# Mutating a nanobody against a PIN domain protein

The target was a PIN domain-containing protein from the Terrabacteria group, possibly one domain of a longer chain. Its site combined helices and adjoining loops, mixing aromatic, aliphatic and polar side chains.

Target sequence: MILLMDTHTFIWYVTYDSKLSNPVTKLINDENNQIFLSIASIWEMGIKQSLGKLRFNLPLEMFITQQLNNNDFNVLDIKISHISVISQLPLHHRDPFDRMLIAQAIAENLPILSADTIFDAYPIQRLW

Starting nanobody: EVQLVESGGGLVQPGGSLRLSCAASGFIIEKGPMSWVRQAPGKGLEWIGRIRREDYIKYNPSLKSLVTISRDNSKNTLYLQMNSLRAEDTATYYCATVRLEDDILEIKQYWGQGTTVTVSS

Predicted complex (target, then binder):
Amino acid sequence: MILLMDTHTFIWYVTYDSKLSNPVTKLINDENNQIFLSIASIWEMGIKQSLGKLRFNLPLEMFITQQLNNNDFNVLDIKISHISVISQLPLHHRDPFDRMLIAQAIAENLPILSADTIFDAYPIQRLW
Amino acid sequence: EVQLVESGGGLVQPGGSLRLSCAASGFIIEKGPMSWVRQAPGKGLEWIGRIRREDYIKYNPSLKSLVTISRDNSKNTLYLQMNSLRAEDTATYYCATVRLEDDILEIKQYWGQGTTVTVSS
Repeated sequence: MILLMDTHTFIWYVTYDSKLSNPVTKLINDENNQIFLSIASIWEMGIKQSLGKLRFNLPLEMFITQQLNNNDFNVLDIKISHISVISQLPLHHRDPFDRMLIAQAIAENLPILSADTIFDAYPIQRLW
Repeated sequence: EVQLVESGGGLVQPGGSLRLSCAASGFIIEKGPMSWVRQAPGKGLEWIGRIRREDYIKYNPSLKSLVTISRDNSKNTLYLQMNSLRAEDTATYYCATVRLEDDILEIKQYWGQGTTVTVSS
């Protein structure tokens, strides 16, 4: 399968946090699955770091590059088509980063690995 | 408080075998991801593999046939078994982990000091 992680799923996976569900852990660990992290999630982490709401003891770029390589994660870039989808999204979810993830999941027809049940209000498959 | 100490490096002849150890203190290795990484002289870091819970080990495909990662949870120790060693396996070998800490979301990567393996006649 080709799967998109939300930002918390990425953080919980790479830090082995117990908040990550067992089904999602198995999906990410399955070598037959191709796992994507959105550039929007990387952008969110950068914003949170600048606000003091997320801290790292190494440069963010170094952390991200290492984790993408160590786990064979791919980056999903933002396209104009993704932005077009956002303009038409109902306002069930208001977080701009999560709205981009929803838009990318719709536009690219990708299941999303997320604990956020608000995603179920949209025409996407959420796995948890 | 978190400390990782690698050991078991040394001089070994081509075709030989070596087992490296990584002793952890300040956290329980069973509950976190553990990785082995190496750096050859004048080169960048090369990921070797990582272990999560005992069912989930992933290796660098180019090294998969040469290495085995294991751990002993009772000793809080990670191992790297290396076989059929070649000159290009000469490197400093590190273990590493990543932890989520504090009620402010803080991600910390921890490394050991490294242990040097030299493969030479």

The structures were modelled, so every effect on binding is a prediction rather than a measurement. Numbering is sequential along each chain, and residues belong to the nanobody unless labelled as the target's.

Initially, CDR1 and CDR2 lay against target Y13 and Y16, while CDR3 paired its backbone with target R55 and N57. Each candidate was made from the best design so far, called the parent.

## Y56H + I107T

Y56 in CDR2 rested on target N29, and I107 in CDR3 sat among target I11, T15, L54, F56 and F63. The pair was computed to be strongly unfavorable. No reliable pose emerged; threonine may have been too small and polar for that hydrophobic pocket, though Y56H could also have contributed.

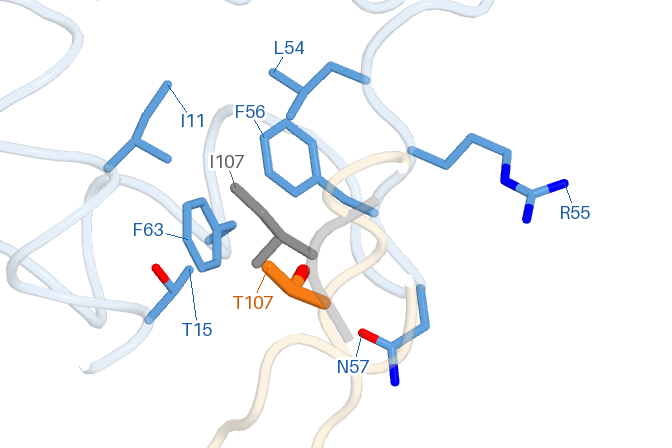
I107T near target I11, L54, F56 and F63, with the old side chain gray, the new orange and target residues blue. These views use one predicted model apiece and draw its polar contacts as dashes; the description keeps to bonds found in a majority of the models.

## G32S + L100V

G32 in CDR1 grazed target Y16, while L100 in CDR3 touched target I11, T15 and D17. The modelled interface deteriorated. Serine added little, and valine kept only target T15, suggesting insufficient reach. K58 also lost its salt bridge to target D72.

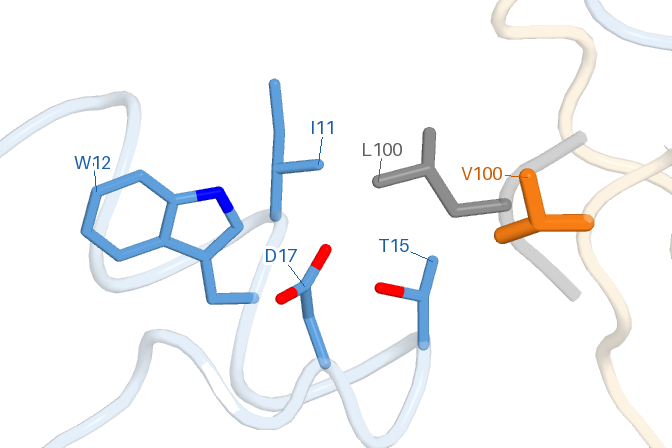
L100V beside target I11, T15 and D17.

## R52K + L100K + Q109L

R52 in CDR2 lay against target Y13 and Y16, L100 against target I11, T15 and D17, and Q109 in CDR3 hydrogen-bonded to target N57 and Q66. By the model, this candidate was less likely to bind. It could not be placed with confidence, leaving the cause unresolved.

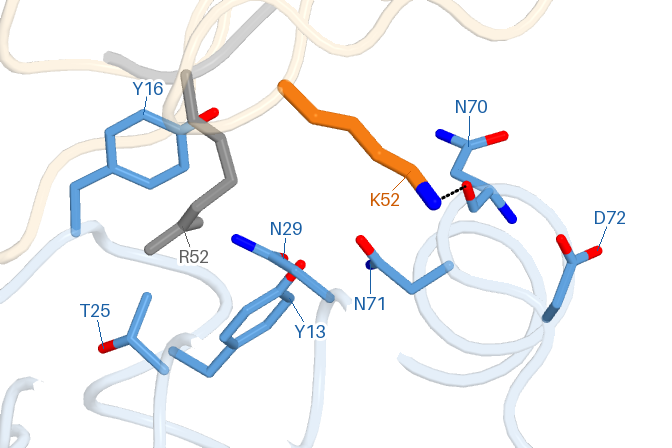
R52K near target Y13 and Y16.

## R99N + E106D

In CDR3, R99 brushed target T15 and E106 formed a salt bridge with target R55. These mutations were predicted to weaken binding. Aspartate kept the bridge and asparagine remained peripheral, so the direct contacts offered no explanation, although L100 lost touch with target I11.

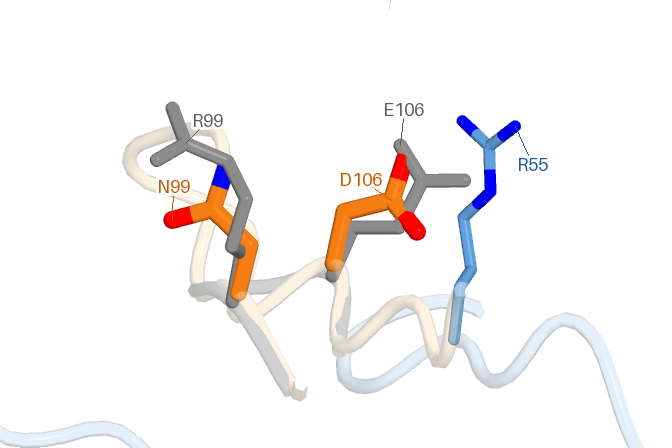
R99N and E106D with target R55.

## K58R

K58 in CDR2 hydrogen-bonded to the backbone of target N71 and paired with target D72. With arginine the modelled interface improved, and this became the parent. R58 leaned on target N71 without either polar interaction, so the contacts did not explain the gain.

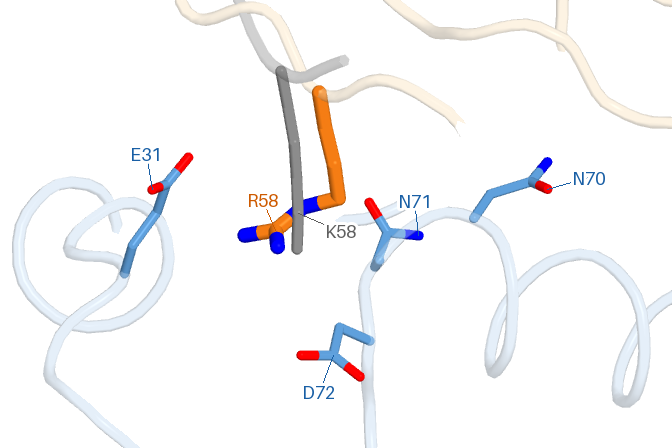
K58R beside target N70, N71 and D72.

## G32F + Q109H

G32 skimmed target Y16, and Q109 touched target N57, L58 and Q66. Predicted binding was essentially unchanged, and the parent stayed. Phenylalanine made only glancing contact. Histidine traded the hydrogen bond to target Q66 for one to target N57 and reached target F63, plausibly an even exchange.

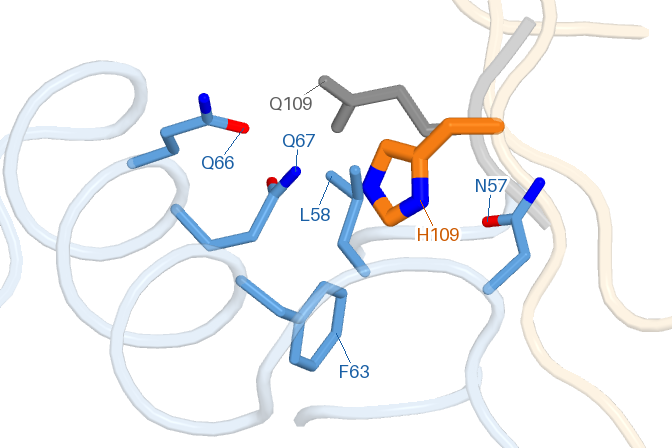
Q109H among target N57, L58, F63 and Q66.

## I107V + K108T + Q109F

I107 occupied the hydrophobic pocket, K108 lay along target N57, and Q109 hydrogen-bonded to target Q66. The combination was computed to be unfavorable. The backbone hydrogen bonds survived, but valine lost target I11 and L54, and phenylalanine gave up the bond to target Q66. Either loss may have outweighed contacts gained elsewhere.

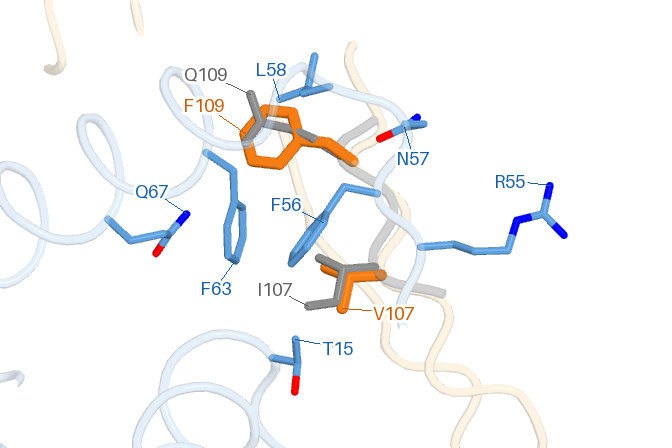
I107V and Q109F near target F56, L58 and F63.

## R53K + R58F

R53 in CDR2 lightly touched target Y16 and N22, while R58 rested on target N71. The model made this candidate less likely to bind. K53 settled against target Y16 and F58 shifted to target N29. Removing a positive charge near target D72 was one possible cost.

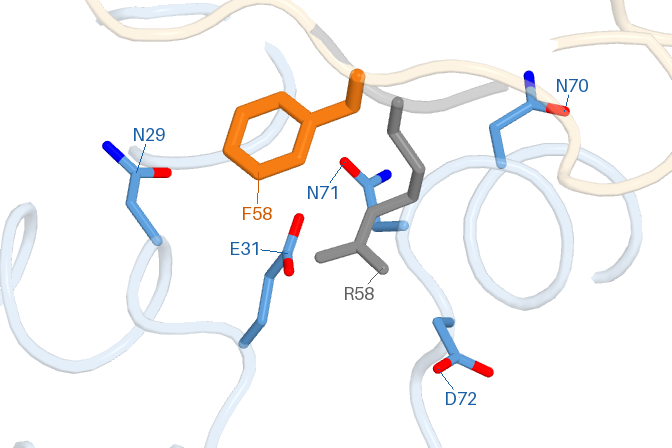
R58F near target N29, N71 and D72.

## P33L + R52Y + K108R

P33 in CDR1 touched target Y16, R52 hydrogen-bonded to target Y13 and contacted both tyrosines, and K108 lay on target N57. Together the mutations were predicted to strengthen binding, and all were carried forward.

L33 moved onto target Y13, while R108 kept target N57. Y52 gave up the hydrogen bonds but spread across target Y13, Y16, T25 and N29. Broader packing around the target's aromatic rings probably helped, though no mutation was tested alone.

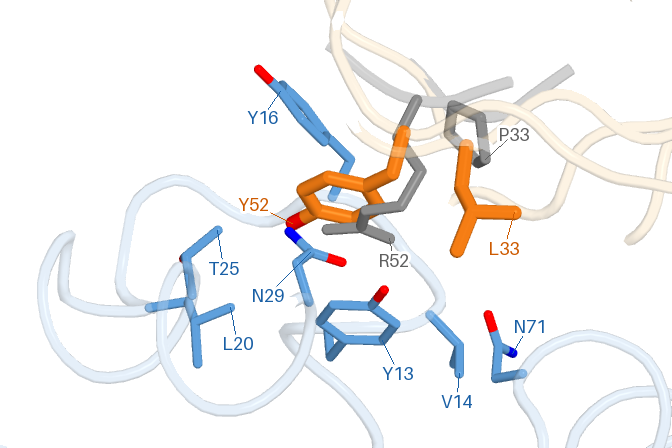
P33L and R52Y with target Y13, Y16, T25 and N29.

## G32T + R99T + I104S

These positions made only marginal contacts: G32 with target Y16, R99 with target T15, and I104 in CDR3 with target K53 and R55. The modelled interface deteriorated. The replacements stayed marginal, while R58 lost target N71 and hydrogen bonds appeared elsewhere, leaving no clear cause.

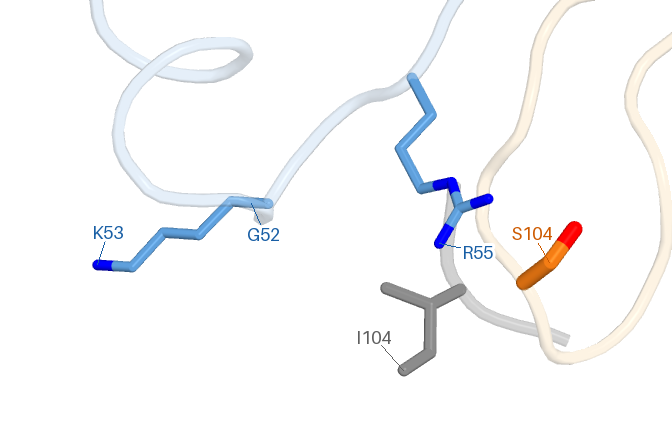
I104S beside target K53 and R55.

## L33I + R99D

L33 sat against target Y13, and R99 grazed target T15. This candidate was much less likely to bind, by the model. Isoleucine kept target Y13 and added target V14, while aspartate scarcely reached target Y16. Those contacts hardly explained so large a drop; the charge reversal or altered loop shape might have.

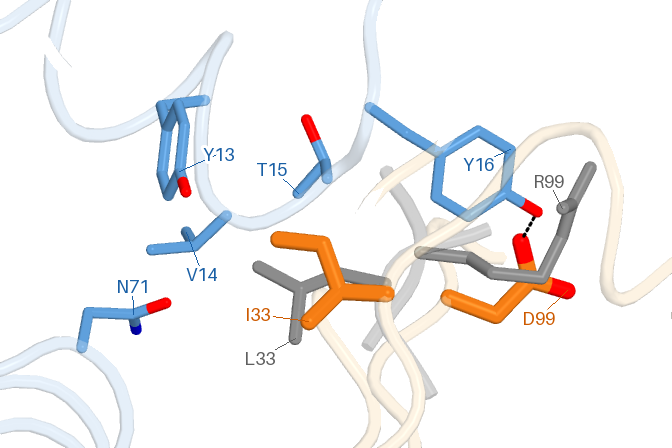
L33I and R99D near target Y13, V14 and Y16.

## L33E + V98E + R108I

L33 contacted target Y13, V98 in CDR3 met target F63, and R108 lay along target N57. The modelled interface deteriorated sharply. E33 shifted to target Y16, E98 made only faint contacts, and I108 kept target N57. The likely penalty was stripping water from carboxylates placed against largely nonpolar surfaces.

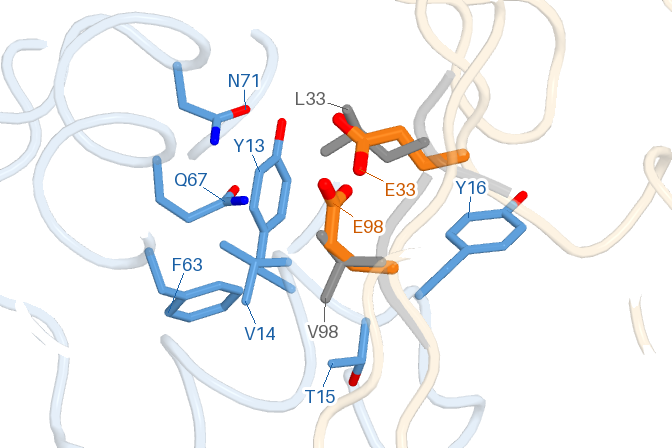
L33E and V98E with target Y13, Y16 and F63.

## Y52N

Y52 spanned target Y13, Y16, T25 and N29. Asparagine was predicted to weaken binding. It kept target Y16 and hydrogen-bonded to target N29 but lost target Y13 and T25, suggesting that the ring's coverage was worth more than the new hydrogen bond.

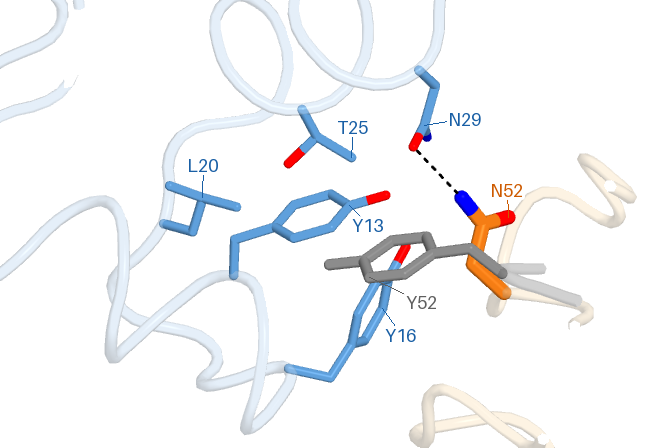
Y52N among target Y13, Y16, T25 and N29.

## R50E + Y52R

R50 in CDR2 hydrogen-bonded to target Y13 and N71, and Y52 covered the target's tyrosine patch. The pair was computed to be unfavorable. Glutamate lost those bonds, and R52 bonded to target Y13 without covering the rest of the patch. Both losses plausibly mattered.

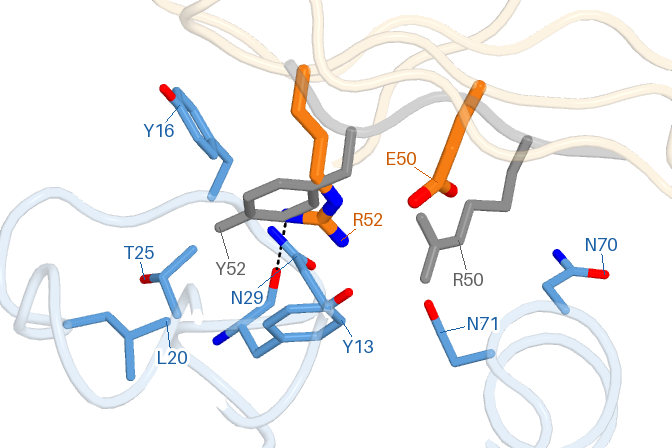
R50E and Y52R near target Y13, Y16 and N71.

## G32I + R58G + L100H

G32 brushed target Y16, R58 touched target N71, and L100 rested on target T15. Predicted binding weakened greatly. Isoleucine engaged target Y16 and histidine retained target T15, but G58 had no stable contact, and R50 lost its bond to target N71. Glycine may have loosened CDR2, although its effect was not isolated.

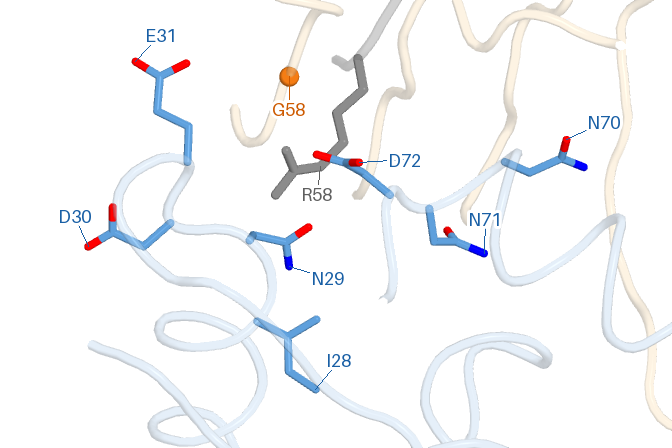
R58G near target N70, N71 and D72.

## G32A + L105M

G32 skimmed target Y16, and L105 in CDR3 paired its backbone with target R55. The modelled interface improved, and both mutations were kept. Methionine preserved the backbone bond, while A32 and L33 nestled against target Y16 and T97 hydrogen-bonded to it. A closer fit around that ring may explain the gain, but either mutation could have contributed.

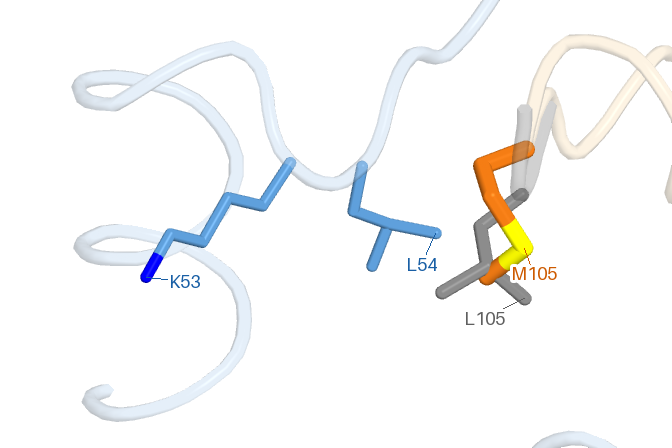
L105M beside target K53 and L54.

## G32A + P33L + R52Y + K58R + L105M + K108R

That last candidate was the best overall, with a confidently modelled interface, and was predicted to be far more likely to bind than the start.

Final nanobody: EVQLVESGGGLVQPGGSLRLSCAASGFIIEKALMSWVRQAPGKGLEWIGRIYREDYIRYNPSLKSLVTISRDNSKNTLYLQMNSLRAEDTATYYCATVRLEDDIMEIRQYWGQGTTVTVSS

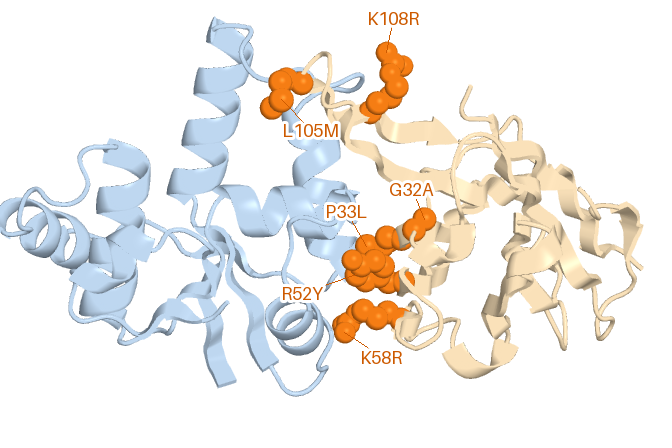
The final complex, with the target pale blue, the nanobody pale orange and mutated side chains as orange spheres.

The predictions favored broad packing around target Y13 and Y16, with alanine at 32, leucine at 33 and tyrosine at 52. Beside that patch they favored arginines: R50 hydrogen-bonded to target Y13 and N71, and R58 ended in a salt bridge with target D72.

In CDR3 they favored backbone pairing with target R55 and N57, isoleucine at 107 to fill the pocket, and aliphatic V98 and L100 against target F63 and T15, respectively. Position 109 accepted the hydrogen-bonding side chains of glutamine or histidine.

The predictions argued against smaller residues at 52 or 107, acids at 33, 50 or 98, losing the positive charge at 58, and replacing L100 or even the lightly engaged R99. Most of those warnings came from combined mutations, so only the preferences for arginine over lysine at 58 and tyrosine over asparagine at 52 were isolated.